Editing a minibinder against a fungal ABM domain-containing protein

The target is an ABM domain-containing protein from Gonapodya prolifera.

Target sequence: MVIRTVAVLKAKKEQAEEVGKILADGAKAVKLNEPGCIEYTLLQDKSDPAVFIFVEQWKDEAAVEAHRTAPHFIEMNKKLKGKMGGAPSIHRVEPKA

Starting 71-residue minibinder: SQMEEWREAAKLDPKLRRMFRRLLRARRRFERARRAGSPDAEEAESELGDLEVDMFWEVQDFLIRLRRQQQ

Computed backbone of the complex, before any changes:
């Protein structure tokens, strides 16, 4: 069963541009290195440039577990240290319409 | 909720308990500064955000370790 996740992240205001670059590079690494990844789309809010959203699809729970422990994902989060304005808001979702 | 998850994890691990207590103090400091219109509110918000990020990842690490020990 496909796993669908929406993650909302907020950078510190002064860090928004650098965070965007880090997240974009991380998204490329996910798409290149994780065969269980169906979708990993990075979006930026047009009104608040510090707000970033990942729209994600994974083949199964094993793919999600592999993602959490992937070296490129861990490295991305190390680069983000001190730059984020709070904990990510993570939502497991299903199509409603 | 995320706060409920963090509170429960803090009951099980002394490091998470110390982090959670620090986070709660930072949250109260920020709310007080914000309500007062204090110039300290921006710095307090930044510190709270850092503590929330740290707590999030440490709780995730703890839960992964706990699940693996139970297997």

Nothing here is measured in an experiment; all structures and binding effects are computational predictions.

Mutant 1. The edit is D50Y, and predicted binding worsens greatly. Binder D50, in helix 3, forms a salt bridge with K12 in a target loop. Tyrosine is bulky and uncharged, so it cannot replace that pairing, a likely reason the mutant has no reliable modelled placement on the target. The starting sequence remains the working design.

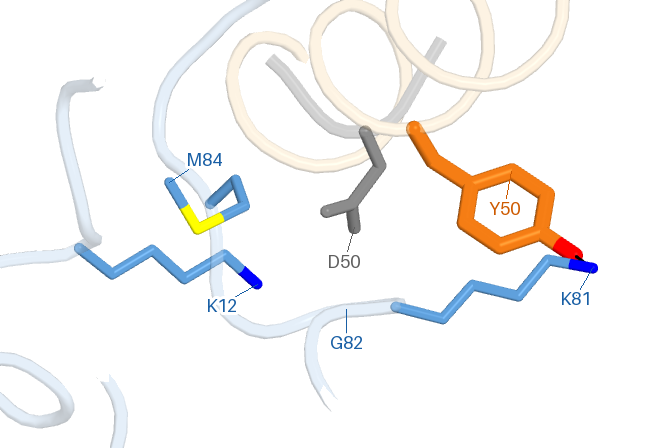
D50Y near target K12, K81, G82 and M84, with the old side chain gray, the new one orange and target residues blue. Each close-up shows one of several predicted models, with close polar atoms joined by dashes; some don't hold up in repeat predictions, and the text doesn't count them.

Mutant 2. After L12R, the modelled interface is plausibly as stable as before. Neither leucine nor arginine at this helix 1 position keeps in contact with the target, so the added charge apparently has no partner there. The edit is not kept.

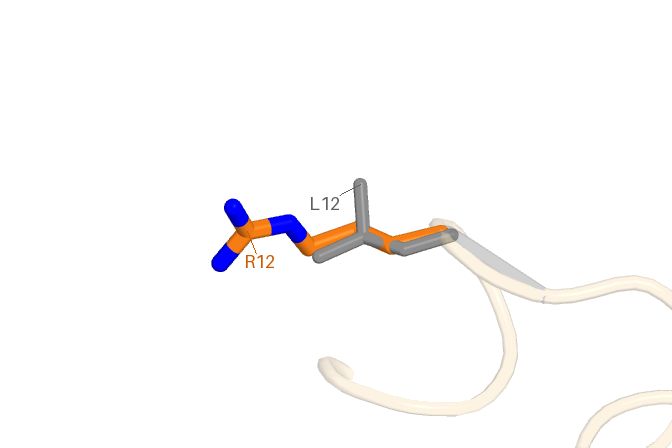
L12R, with no target residue near enough to draw.

Mutant 3. With the working design as the baseline, R67H leaves predicted affinity about level. Binder position 67, near the end of helix 3, makes no persistent target contact with either side chain. R67 stays.

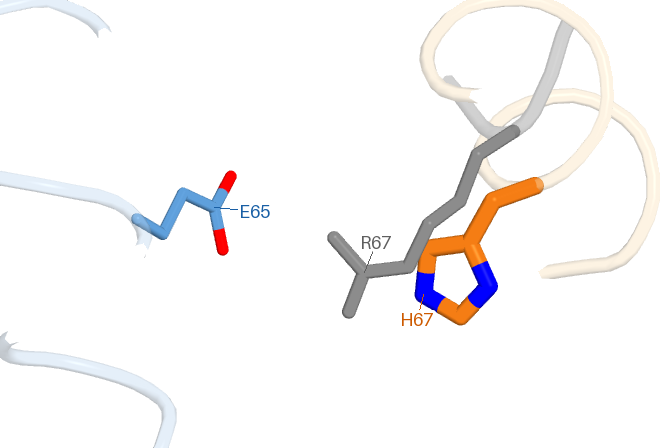
R67H beside target E65.

Mutant 4. The Q69A variant shows no real gain or loss in predicted binding. Neither glutamine nor alanine at this late helix 3 position engages the target steadily, so shortening the side chain seems to cost nothing. The working design is unchanged.

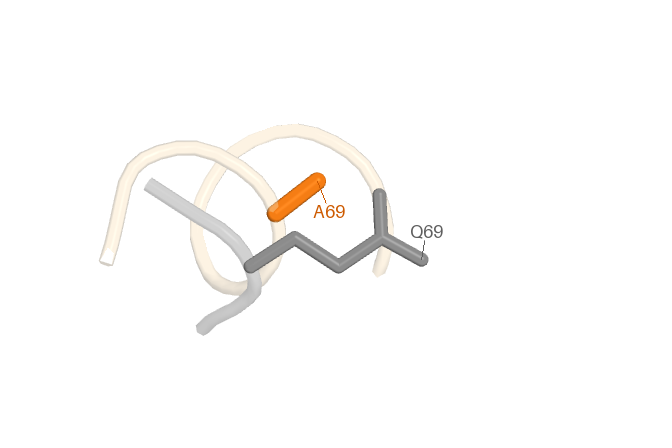
Q69A, with no target residue within drawing range.

Mutant 5. The edits are D50F and E52A, and computed binding worsens greatly. The binder gives up the D50 salt bridge to target K12 and the E52 side chain that rests against target G86 and A87, and no dependable bound arrangement emerges. The result resembles D50Y, though the two edits cannot be separated here. Both are dropped.

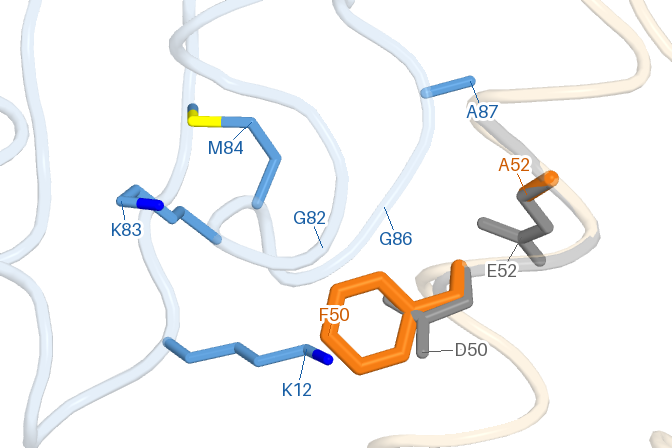
D50F and E52A laid onto the earlier design's pose, near target K12, G82, K83, M84, G86 and A87.

Mutant 6. The predicted interface after E52K is plausibly less stable. Binder E52 lies against both G86 and A87 of the target loop, whereas lysine reaches only A87. The lost contact may matter, as may placing a positive charge near a loop that includes target K81 and K83. E52 stays.

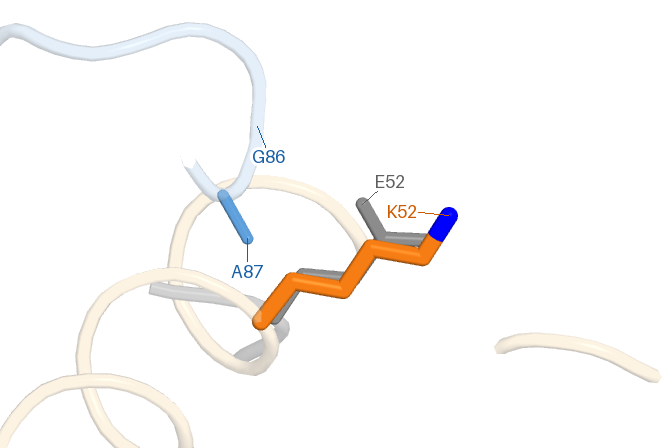
E52K beside target G86 and A87.

Mutant 7. Against the working design, G49A raises predicted affinity. Binder G49 only grazes target M84, G85 and G86, while alanine sets its methyl group against G85. That probably fills a small gap, and alanine also suits a helix better than glycine. Binder S46 gains a backbone hydrogen bond to target K12, although binder W57 loses touch with target N77. G49A enters the working design.

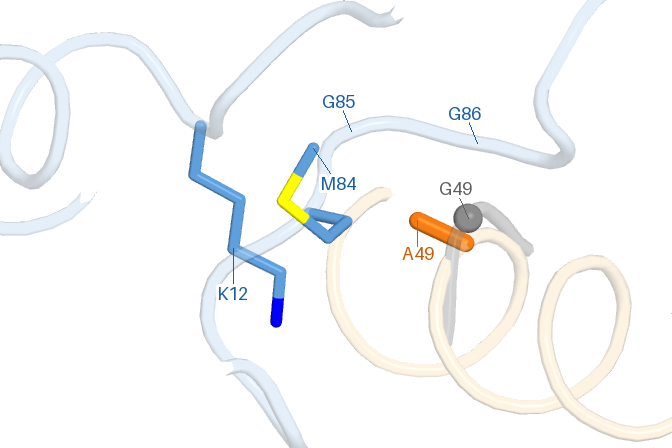
G49A with target K12, M84, G85 and G86.

Mutant 8. The D61M variant is predicted to bind about as well as the working design. Binder D61 trades a salt bridge with target R68 for methionine contact with target T69. Binder W57 regains target N77 and binder I64 meets target E65, but the S46 backbone hydrogen bond disappears. Gains and losses appear to cancel, and the mutant is set aside.

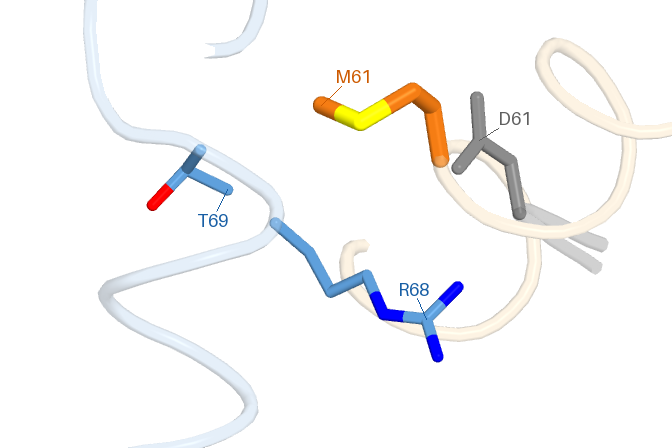
D61M near target R68 and T69.

Mutant 9. The edit is S46K, and modelled binding worsens greatly. Binder S46 holds target K12 through two hydrogen bonds, one involving backbone. Lysine makes neither, lying against K12 instead and forming a salt bridge with target E14. That new pair evidently fails to compensate, perhaps because two positive side chains now sit together. S46 stays.

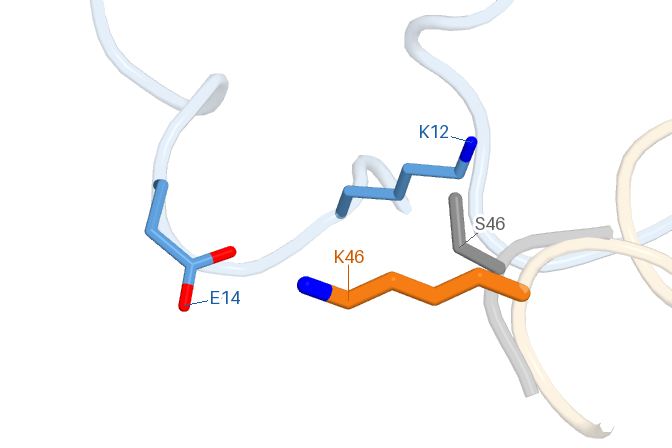
S46K with target K12 and E14.

Mutant 10. After Q2H and D61M together, the computed interface is plausibly more stable. In helix 1, binder Q2 merely brushes target A87 and P88, whereas histidine hydrogen-bonds to the P88 backbone. Binder M61 rests on target R68 in place of the salt bridge, and the changes at W57, I64 and S46 repeat those of mutant 8. Since D61M alone is neutral, the gain probably comes from H2, by itself or in concert with M61. Both edits are carried forward.

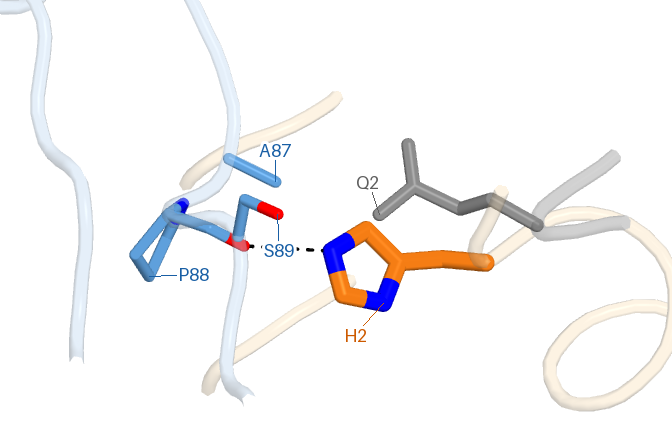
Q2H beside target A87, P88 and S89.

Mutant 11. Relative to the working design, E52A with F56L lowers predicted affinity. Binder E52 now only skims target G86 and A87, while F56 covers target A87, P88 and I90. In the mutant the binder shifts, with A52 on P88 and L56 on P88, S89 and I90. Binder H2 moves its hydrogen bond from the P88 backbone to that of I90, and the W6 contact with target A87 and the S46 bond to target K12 are lost. The smaller side chains may let the binder slip, but neither edit can be blamed alone. Both are dropped.

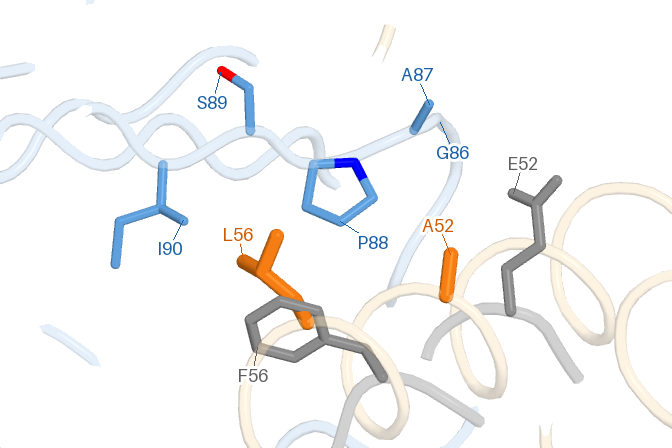
F56L and E52A along target G86, A87, P88, S89 and I90.

Mutant 12. The V53F variant is predicted to bind the target better. Binder V53 touches only target G86, while phenylalanine reaches N77 and L80 in a target helix and K81 and M84 in the following loop. The ring likely fills a largely nonpolar hollow that valine is too short to occupy. Binder E52 settles on target G86 and W57 on target P88, while M61 leaves target R68. V53F joins the working design.

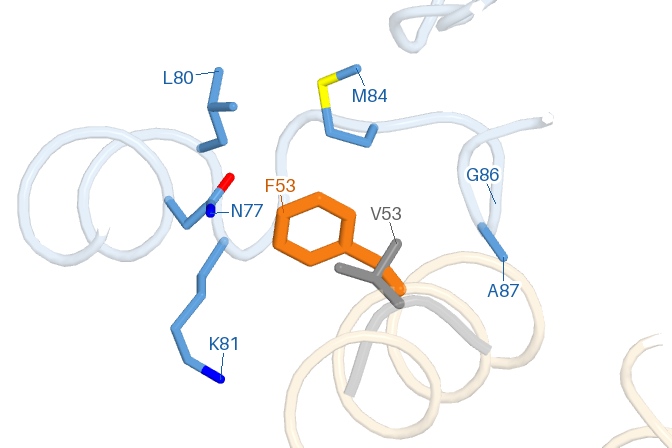
V53F among target N77, L80, K81, M84, G86 and A87.

Mutant 13. The edit is A49M, and predicted binding holds. Methionine keeps the alanine's contact with target G85 and extends to target K12 and G86. The wider reach brings no clear benefit, which suggests that a methyl group already supplies what this spot needs. A49 stays.

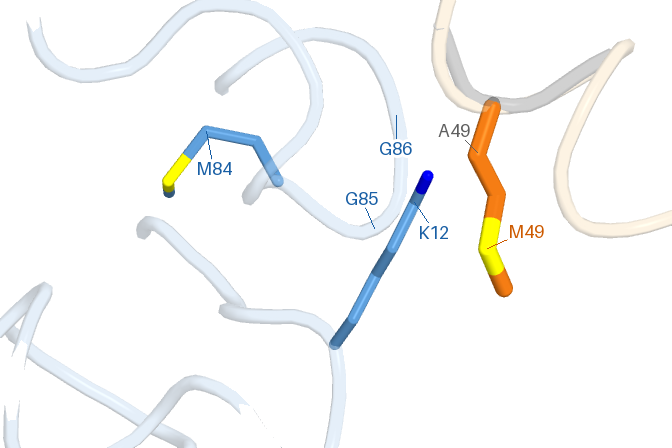
A49M with target K12, M84, G85 and G86.

Mutant 14. The modelled interface after F53M is plausibly less stable. Methionine keeps target M84 and adds P88, but lets go of N77, L80 and K81. Binder E52, W57 and I64 each lose a contact, though W57 picks up target I74, and binder R67 comes close to the like-charged target R68. A flexible chain seems to fill the hollow less well than a broad ring. F53 stays.

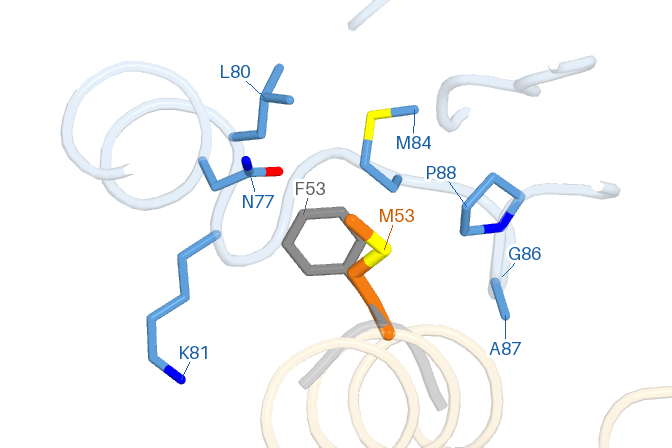
F53M among target N77, L80, K81, M84 and P88.

Mutant 15. Compared with the working design, D50E with R68Y lowers computed affinity. Binder E50 preserves the salt bridge to target K12 and also touches target G82. Binder R68 gives up a salt bridge with target E65, and tyrosine hardly reaches E65 or T69. Binder Q60 loses its hydrogen bond to target R68, which binder R67 approaches, and F53 and W57 each shed a contact. The lost charge pair is a plausible cause, but neither edit is tested alone. Neither is kept.

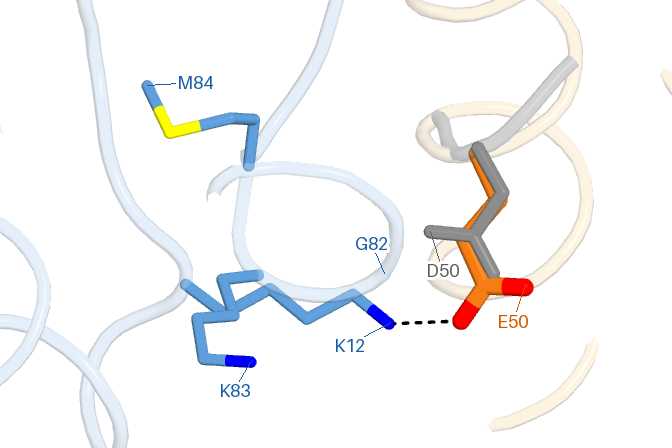
D50E near target K12, G82, K83 and M84.

Mutant 16. The D50K variant is predicted to bind far worse. The salt bridge with target K12 vanishes, and lysine finds no lasting target contact. A positive charge is probably repelled here, and the result agrees with the earlier mutants that remove this acid. D50 stays.

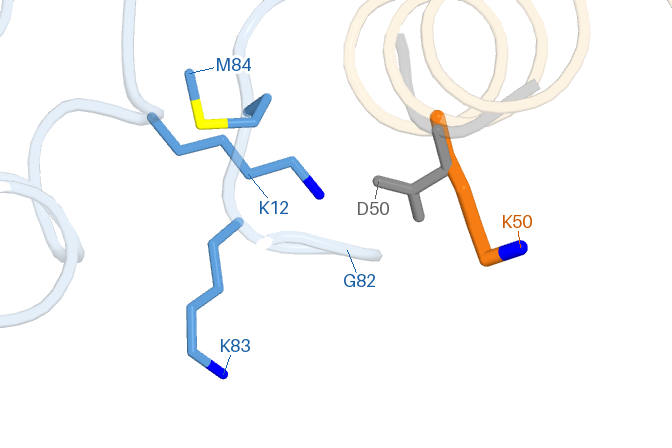
D50K near target K12, G82, K83 and M84.

Mutant 17. The edits are S46Q and W57D, and predicted binding worsens. Binder Q46 still hydrogen-bonds to target K12 and also leans on it. Binder W57 spans target F73, N77 and P88, whereas the small, charged aspartate only just reaches N77. The bond from binder Q60 to target R68 also goes. Losing the large ring is the likelier cause, though the pair does not isolate it. Both are dropped.

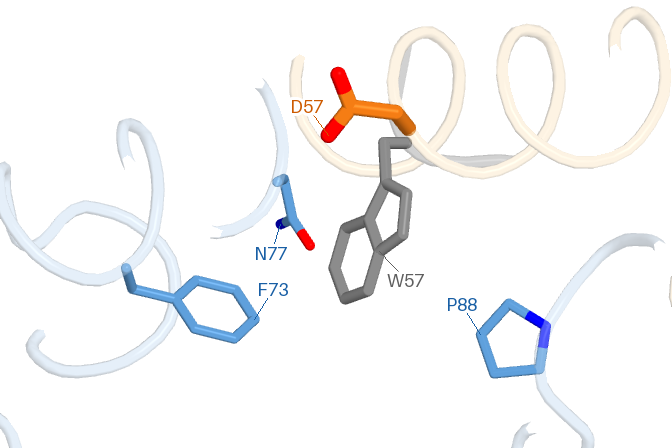
W57D with target F73, N77 and P88.

Mutant 18. After H2W, the predicted interface is plausibly as stable as before. Tryptophan, which like histidine offers a ring NH, keeps the hydrogen bond to the target P88 backbone. It adds contact with target I90, while binder W57 loses P88, an apparently even exchange. H2 stays.

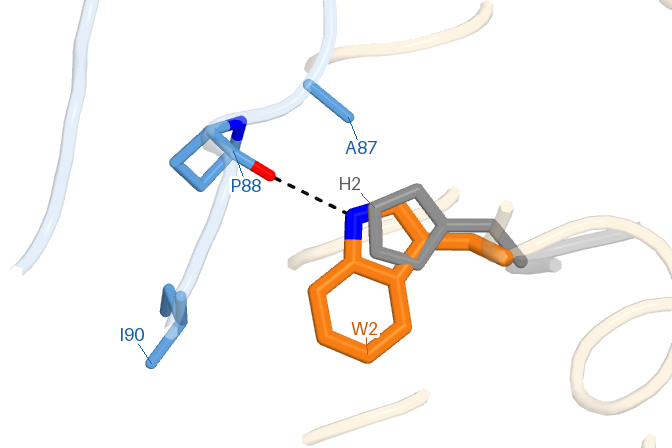
H2W beside target A87, P88 and I90.

The best design overall is mutant 12, carrying Q2H, G49A, V53F and D61M. It is predicted to bind far better than the start, and its interface is modelled with confidence.

Final sequence: SHMEEWREAAKLDPKLRRMFRRLLRARRRFERARRAGSPDAEEAESELADLEFDMFWEVQMFLIRLRRQQQ

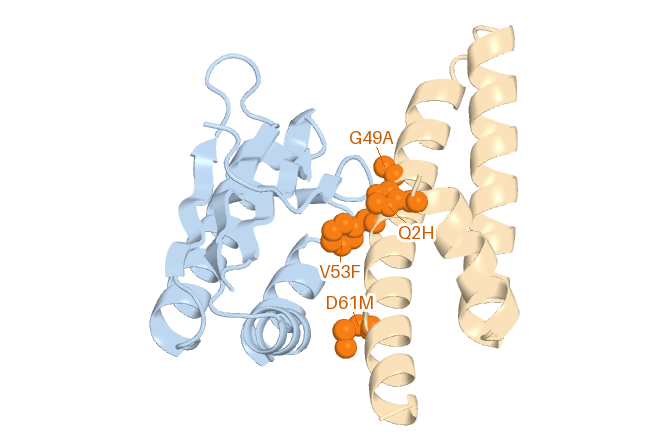
The final complex, with the target pale blue, the binder pale orange and side chains that differ from the start as orange spheres.

The predictions favor a binder whose helix 3 presents aromatic rings between polar anchors. F53 fits against target N77, L80, K81 and M84, where valine and methionine both do less well. Binder F56 covers target A87, P88 and I90, and W57 covers F73, N77 and P88, although both are only replaced in paired edits. Along the target's G85 to P88 loop, the models favor alanine or methionine over glycine at binder position 49, glutamate over lysine at 52, and a hydrogen-bonding ring at 2, with W6 resting on A87.

Target K12 appears to want an acid at binder position 50 and a neutral hydrogen-bonding partner at 46. Binder D54 pairs with target K81. Farther along, binder R67 and R68 pair with target E65, Q60 bonds to target R68, and I64 lies against target E65, R68 and T69. The substitutions tried at binder positions 12, 61, 67 and 69 make little difference alone. The predictions argue against lysine at 46, 50 or 52, an aromatic residue at 50, and shrinking the central rings.